# Fitting a nanobody to the charged face of a helix bundle

A surface crowded with charges is an awkward place to bind. Acidic and basic side chains sit close together, so a group that attracts one may repel its neighbor, and every polar atom buried must be compensated for the water it gives up. This site, on a four-helix bundle protein from the Microgenomates group, mixes such charges with hydrophobic side chains across two helices and a loop.

Target sequence: MAQVKFDIYPRIFDVVVFTIRLTQRISKTEANKVIIAQLLRSVTSMGANAEEADGVSSKKDFIHCFTIVRKEGKESSFWVKLLGELNPALKIDCEKIIKELYEIVAIVSKIISRSREH

Starting nanobody: QVQLQESGGGLVQAGGSLRLSCAGSGRTDSIYRVAWFRQAPGKEREFVSSINLNLDYPVYRDSVKGRFTIARDNAANAVYLQMNSLKPEDTAVYYCAARPTSSGSAYWGQGTQVTVSS

Here is the predicted structure of the unmutated complex.
Amino acid sequence: MAQVKFDIYPRIFDVVVFTIRLTQRISKTEANKVIIAQLLRSVTSMGANAEEADGVSSKKDFIHCFTIVRKEGKESSFWVKLLGELNPALKIDCEKIIKELYEIVAIVSKIISRSREH
Amino acid sequence: QVQLQESGGGLVQAGGSLRLSCAGSGRTDSIYRVAWFRQAPGKEREFVSSINLNLDYPVYRDSVKGRFTIARDNAANAVYLQMNSLKPEDTAVYYCAARPTSSGSAYWGQGTQVTVSS
Repeated sequence: MAQVKFDIYPRIFDVVVFTIRLTQRISKTEANKVIIAQLLRSVTSMGANAEEADGVSSKKDFIHCFTIVRKEGKESSFWVKLLGELNPALKIDCEKIIKELYEIVAIVSKIISRSREH
Repeated sequence: QVQLQESGGGLVQAGGSLRLSCAGSGRTDSIYRVAWFRQAPGKEREFVSSINLNLDYPVYRDSVKGRFTIARDNAANAVYLQMNSLKPEDTAVYYCAARPTSSGSAYWGQGTQVTVSS
């Protein structure tokens, strides 16, 4: 097996979809609108850069795409944390997303490190 | 290091129901996703359903949507697949698979036979 197929791509897709669906359940106060807009931008950017990484042929481009995935995953986690604090009824679901993003960021950090060594 | 045991298979008439269970033992706290696959005689193994255990979020093959339900049973450290409105084309050996949170090979159960007669 030349390379173990990473499960990270469908895993990232799932958290993006789950996060978008959660934002649809949030009341549209002015603060919530602003945070949702930031979250939607960062979480969809994370997903799009993961898709791009799957398609690139150079190691440099692969590492670059996953660096953005990591950055956007961390940013998304912050916005979800804010939404959980401002919307207590959704806090448990927000904590689920934060845990999943933490694990994804950890895996992506390992992918970047291994790609730089090989 | 994780062992999976399927149960609940058997013979059922078309239109009937079965509930499959995938019980895990060992280091199951490292598992983030459990999936069901099936393989009919002479056919390739195909995806049926999965659940992300962090998000508690199910995914289904189109042909089983609305008929099958995947969920976790936290008390039993298990995942079940409730199969309703069974059709003869659902006849297959059903396998559960578990993916660890780190990248690596999935763990597989031994399979359970589901036979749906006309």

Structure prediction, rather than measurement, supplied every structure and binding outcome here. Residues are numbered sequentially along each chain, not by an antibody scheme.

In the starting model, the nanobody's CDR2 set Leu55 among target Val15, Phe18, Lys96, Ile97 and Glu100, with polar contacts from binder Asn52, Asn54 and Tyr57 around it. Binder Tyr32 and Arg99 engaged target Asp7. Each variant was built on the best design so far, called the parent.

## p.Arg33Gln and p.Arg99Asn

Predicted binding strength with p.Arg33Gln and p.Arg99Asn was higher than for the starting design. Binder Arg33, in CDR1, had only grazed target Pro10, while Arg99, in CDR3, had formed a salt bridge with target Asp7. Neither replacement made a steady contact. The pose shifted, with binder Tyr32 leaving target Asp7 and binder Trp108 settling against target Val4.

The local contacts did not explain the gain, though the new pose may have. This pair became the parent.

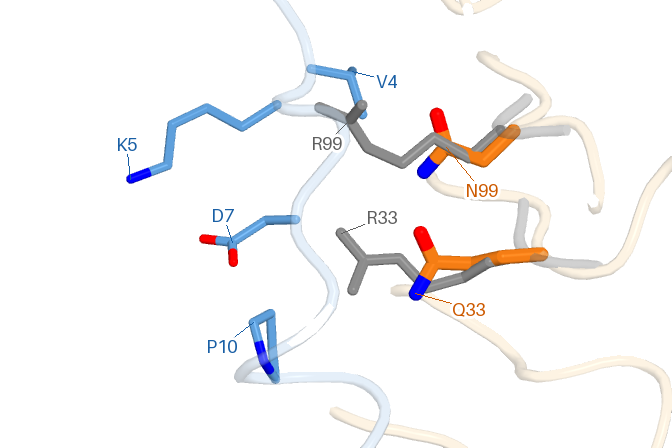
p.Arg33Gln and p.Arg99Asn near target Val4, Asp7 and Pro10, with old side chains gray, new ones orange and target residues blue. These views use one predicted model apiece and draw its polar contacts as dashes; the text goes by what most predictions agree on, which may be fewer bonds.

## p.Leu55Phe

In the model, p.Leu55Phe seemed highly unfavorable to binding. Binder Leu55 had nestled against target Val15, Phe18 and Ile97 and alongside Lys96 and Glu100. With phenylalanine, no reliable pose emerged. The ring is hydrophobic too, but was perhaps too broad and rigid for this space. The parent was kept.

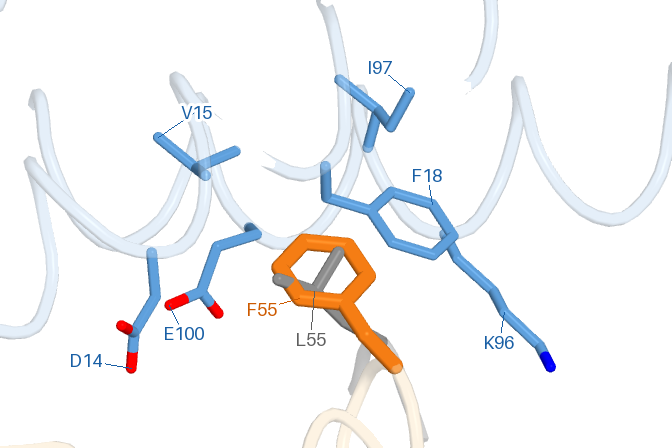
p.Leu55Phe with target Val15, Phe18 and Ile97.

## p.Thr101Ser

Engineered into the parent, p.Thr101Ser roughly preserved computed binding. In CDR3, Thr101 had rested on target Glu103, whereas serine hydrogen-bonded through its backbone to target Arg11. Losing a methyl group apparently traded one contact for another of similar worth, and threonine stayed.

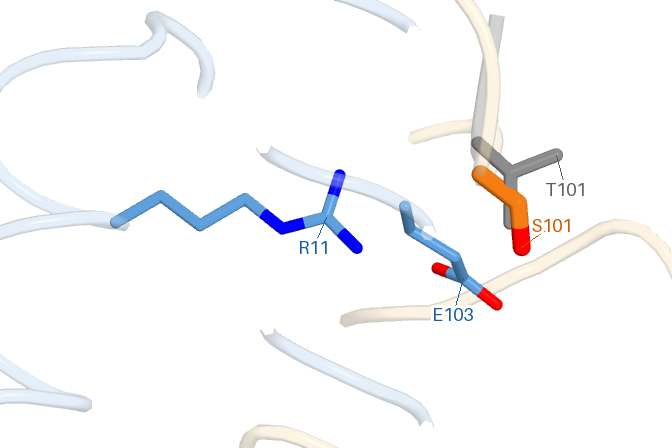
p.Thr101Ser beside target Arg11 and Glu103.

## p.Gln33Arg, p.Leu55Phe and p.Ser102Thr

Together, p.Gln33Arg, p.Leu55Phe and p.Ser102Thr greatly weakened predicted binding, and were dropped. Binder Gln33 and Ser102 had no steady contacts to lose, and the variant could not be placed confidently. Phenylalanine alone had done the same, so little could be learned about its companions.

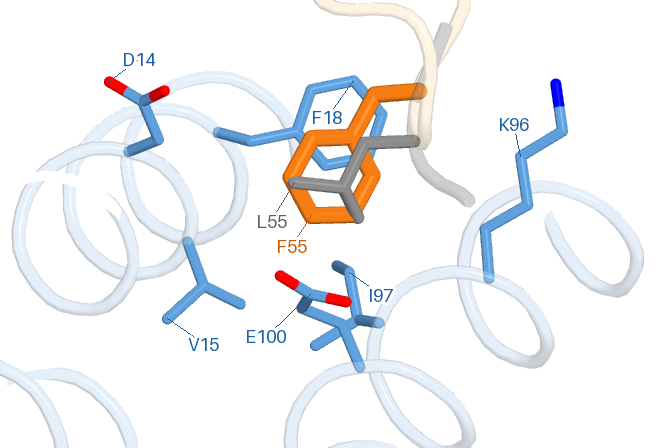
p.Leu55Phe near target Phe18, Lys96 and Glu100.

## p.Tyr32Arg, p.Thr101Ala and p.Ser102Thr

With p.Tyr32Arg, p.Thr101Ala and p.Ser102Thr included, the binder was expected to outbind the parent. In CDR1, Tyr32 had lain against target Arg11. Arginine kept that packing and added a salt bridge to target Glu103, although its charge came close to the positive target Arg11 and Lys99.

Binder Ala101 only brushed the Glu103 that threonine had leaned on, and the previously idle position 102 now grazed target Ile107 and Lys110. Binder Gln33 also gained packing on target Arg11 and a hydrogen bond to Asp14. The salt bridge was a plausible contributor, but no mutation was isolated. All three were carried forward.

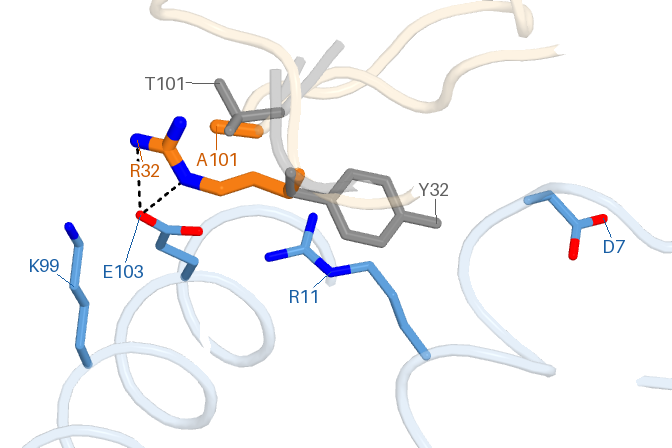
p.Tyr32Arg and p.Thr101Ala among target Arg11, Lys99 and Glu103.

## p.Leu55Phe

Modelled affinity after p.Leu55Phe stood far below that of the new parent. Leucine's packing between the target helices again gave way to an uncertain pose, so the changes in CDR1 and CDR3 had not made the ring acceptable. Leucine remained.

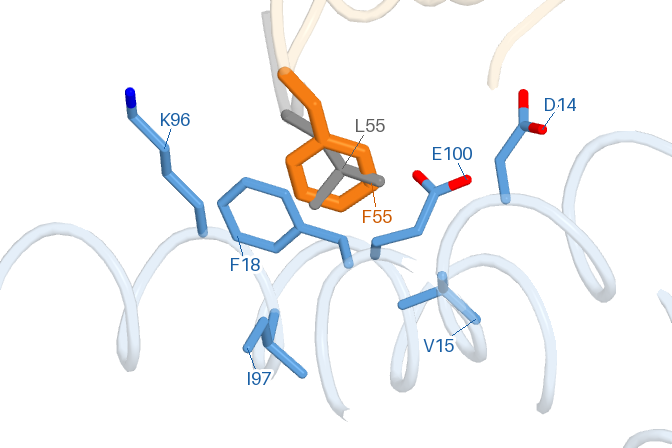
p.Leu55Phe with target Val15, Ile97 and Glu100.

## p.Leu55Lys

Computed binding strength for p.Leu55Lys was much lower than for the parent, and no dependable pose was found. Lysine might in principle pair with target Glu100, but it would also bring a charge to the hydrophobic Val15, Phe18 and Ile97, near the positive Lys96. That was probably a poor exchange for leucine's packing, and it was not kept.

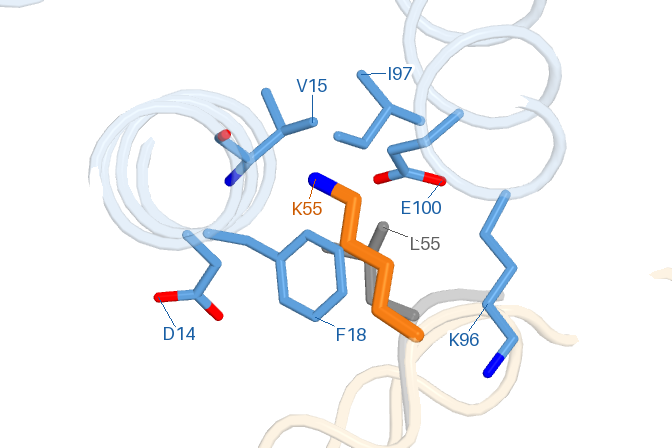
p.Leu55Lys laid onto the parent's pose, near target Phe18, Lys96 and Glu100.

## p.Gln33Val and p.Ala97Trp

The combination of p.Gln33Val and p.Ala97Trp appeared very unfavorable to predicted binding. Binder Gln33 had touched target Phe6 and Arg11 and hydrogen-bonded to Asp14, while binder Ala97, at the base of CDR3, had sat against Phe6. The variant had no convincing pose and was discarded. Valine cannot make that hydrogen bond and tryptophan may have crowded Phe6, but the effects were inseparable.

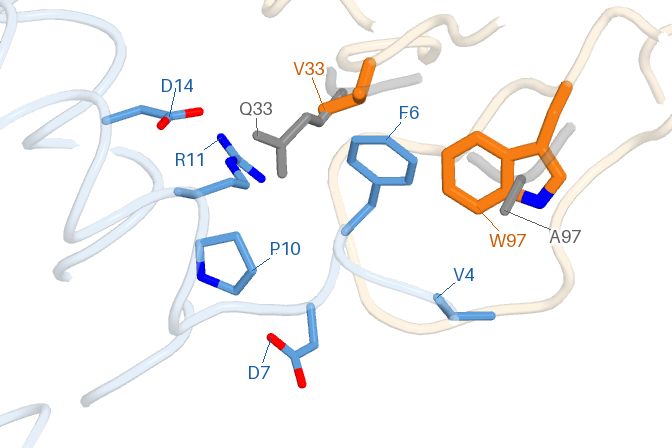
p.Gln33Val and p.Ala97Trp around target Phe6, Arg11 and Asp14.

## p.Gln33Val and p.Ala35Val

Introduced together, p.Gln33Val and p.Ala35Val loosened modelled binding. Binder Val33 retained packing on target Arg11 but lost Phe6 and the bond to Asp14. Binder Val35 contacted target Phe6, as alanine had, and binder Tyr57 lost its hydrogen bond to target Arg21. The added hydrophobic surface apparently did not repay the missing polar contacts, so the parent stood.

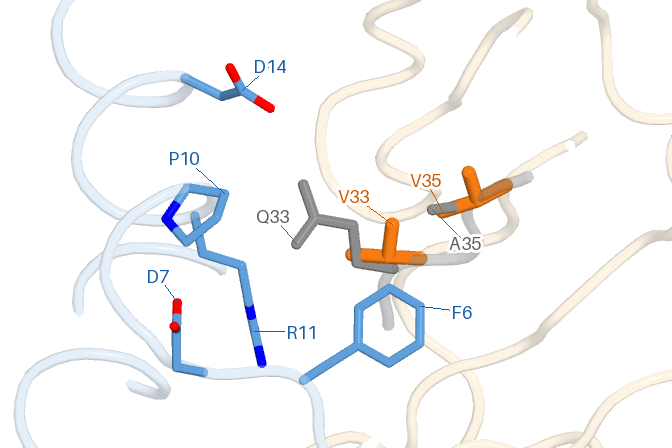
p.Gln33Val and p.Ala35Val near target Phe6, Arg11 and Asp14.

## p.Leu55Val and p.Asn99Asp

The pair p.Leu55Val and p.Asn99Asp sharply weakened computed binding, leaving no trustworthy pose. In this parent, binder Asn99 had packed against target Phe6 and Asp7 and hydrogen-bonded to their backbone. Aspartate lacks the amide donor and would set a negative charge beside Asp7, while the shorter valine might underfill leucine's place. Either could have been responsible, and neither was kept.

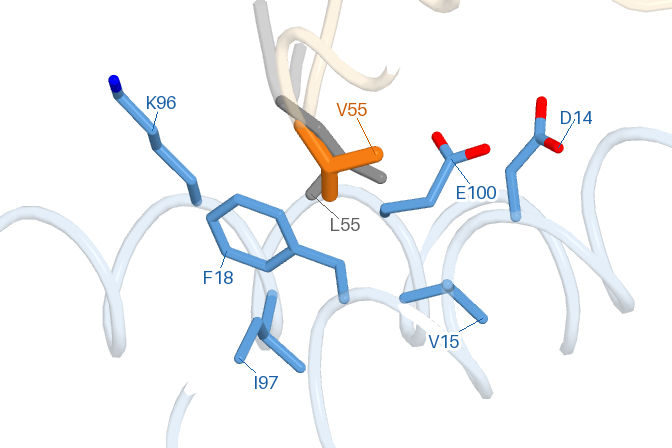
p.Leu55Val with target Val15, Phe18 and Ile97.

## p.Arg32His and p.Asn99Tyr

Carrying p.Arg32His and p.Asn99Tyr, the binder was predicted to underperform the parent badly. Binder His32 still touched target Arg11 but lost the salt bridge to Glu103. Binder Tyr99 lay against target Phe6 without asparagine's backbone bonds.

Binder Ser50 gained contact with target Phe6, but binder Ala97 lost it, and binder Gln33 let go of target Arg11 and Asp14. Aromatic packing seemed a poor substitute for this polar network, and the pair was set aside.

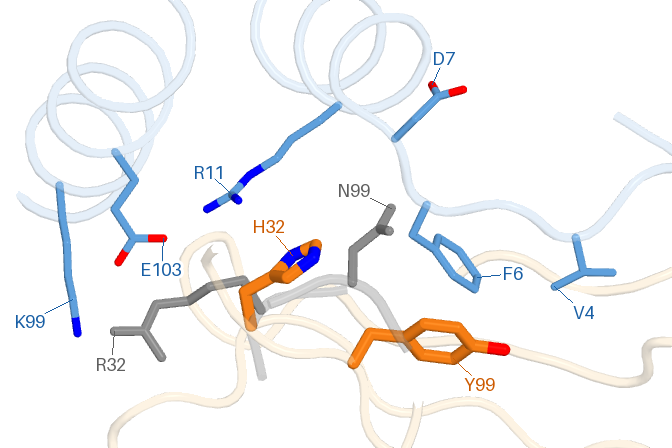
p.Arg32His and p.Asn99Tyr near target Phe6, Asp7, Arg11 and Glu103.

## p.Leu55Phe, p.Val59Ile and p.Asn99Tyr

Expected affinity after p.Leu55Phe, p.Val59Ile and p.Asn99Tyr fell far below the parent's. Binder Val59, in CDR2, had only skimmed target Asp14, whereas Leu55 and Asn99 had been well engaged. No pose could be trusted. The phenylalanine was enough to account for that, and all three were dropped.

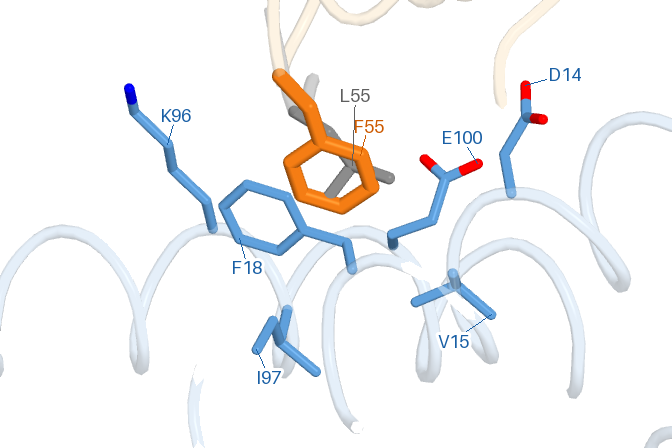
p.Leu55Phe near target Asp14, Val15 and Phe18.

## p.Gln33Arg

Predicted binding strength for p.Gln33Arg was higher than for the parent. Glutamine's hydrogen bond to target Asp14 became a salt bridge, and the side chain packed on target Pro10 and Arg11 rather than Phe6 and Arg11. Binder Asn52 and Leu55 also gained contact with Asp14, the former with a hydrogen bond, while binder Phe37 left target Val4.

This restored the starting residue, which had originally made almost no contact. The intervening mutations had presumably brought Asp14 within its reach. The variant became the parent.

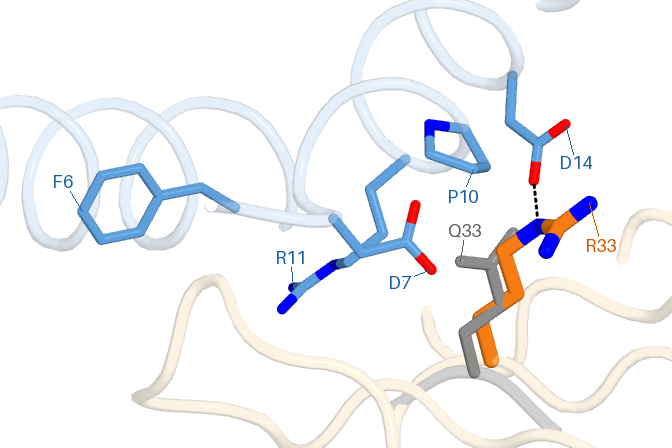
p.Gln33Arg beside target Pro10, Arg11 and Asp14.

## p.Leu55Phe and p.Gly104Lys

Placed in this parent, p.Leu55Phe and p.Gly104Lys seemed strongly unfavorable to modelled binding. Binder Gly104, in CDR3, had hydrogen-bonded backbone to backbone with target Asp7 and Ile8. A side chain might hinder so close an approach, but with phenylalanine present and the pose unresolved, lysine could not be judged. Neither was retained.

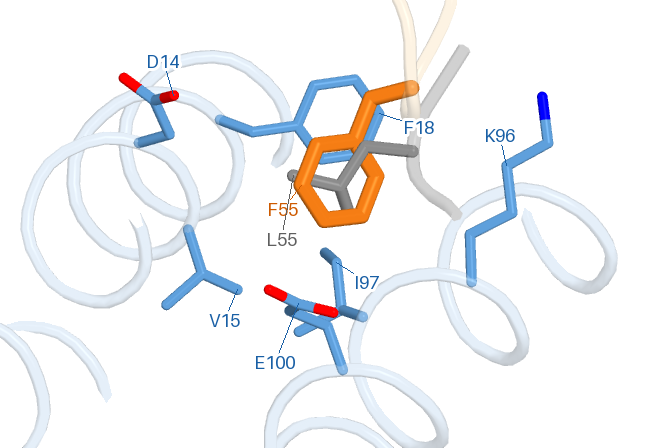
p.Leu55Phe with target Asp14, Phe18 and Ile97.

## p.Leu55Phe and p.Ala101Ser

Built into the parent, p.Leu55Phe and p.Ala101Ser greatly loosened predicted binding, with no credible pose. Binder Ala101 had bonded to target Arg11 through its backbone, as serine had done earlier at no evident cost. The loss of Leu55's packing was therefore the likelier cause, and the parent was unchanged.

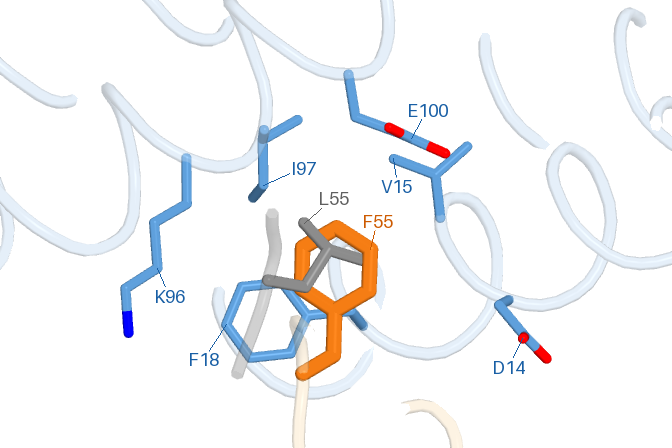
p.Leu55Phe near target Val15, Lys96 and Glu100.

## p.Leu55Phe

On its own, p.Leu55Phe severely weakened computed binding and was rejected. Leucine's contacts now included target Asp14, yet phenylalanine still gave no settled pose. Even the salt bridges from CDR1 apparently could not offset a mismatch here.

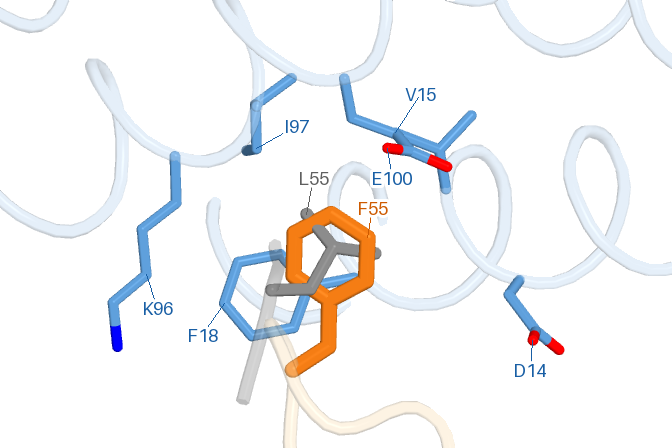
p.Leu55Phe among target Asp14, Val15, Phe18 and Ile97.

## p.Ala101Leu and p.Ala106Ile

With p.Ala101Leu and p.Ala106Ile, the binder was expected to fall well short of the parent. Binder Leu101 lost alanine's backbone bond to target Arg11 and only grazed Arg11, Glu103 and Ile107. Binder Ile106 packed on target Phe6, where alanine had brushed Asp7.

Binder Asn99 and Pro100 also lost their hold on target Arg11, while binder Arg32 was no longer near target Lys99. The added bulk may have displaced CDR3, though neither mutation was tested alone. Both were dropped.

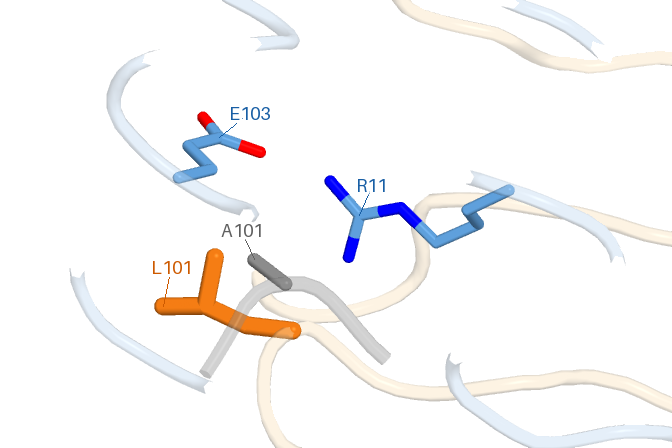
p.Ala101Leu beside target Arg11 and Glu103.

## What this target asks of a binder

The best design overall carried p.Tyr32Arg, p.Arg99Asn, p.Thr101Ala and p.Ser102Thr, with Arg33 restored. Its interface was modelled confidently, and its predicted binding was far stronger than the starting nanobody's.

Final nanobody: QVQLQESGGGLVQAGGSLRLSCAGSGRTDSIRRVAWFRQAPGKEREFVSSINLNLDYPVYRDSVKGRFTIARDNAANAVYLQMNSLKPEDTAVYYCAANPATSGSAYWGQGTQVTVSS

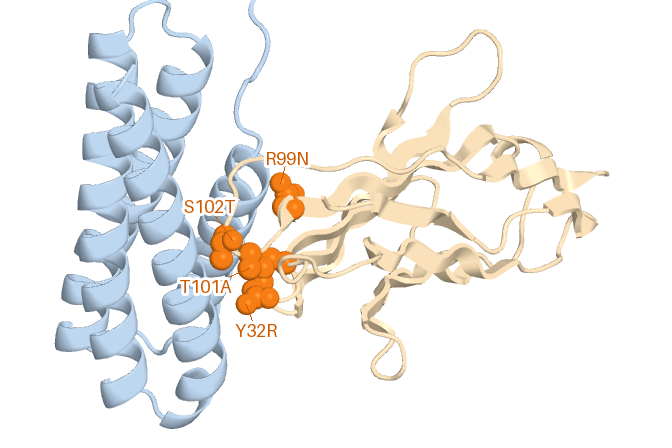
The final complex, with the target pale blue, the binder pale orange and side chains that differ from the start as orange spheres.

The predictions favored leucine at binder position 55, against target Val15, Phe18 and Ile97. Around it, binder Asn52 and Asn54 hydrogen-bonded to the target's acids and Tyr57 covered target Phe18, although those positions were never varied. In CDR1, the models favored arginines at 32 and 33, paired with target Glu103 and Asp14, respectively.

In CDR3, the favored arrangement had an amide at 99, bonding to the backbone of target Asp7, and a small residue at 101. The loop's own backbone did much of the work, meeting target Arg11 through positions 100 and 101, Lys110 through 102, and Asp7 and Ile8 through Gly104.

Above all, the predictions argued against an aromatic ring or a positive charge at binder position 55. Less decisively, since those mutations came in combinations, they discouraged adding bulk around target Phe6 and Arg11, or giving up polar contacts for hydrophobic ones.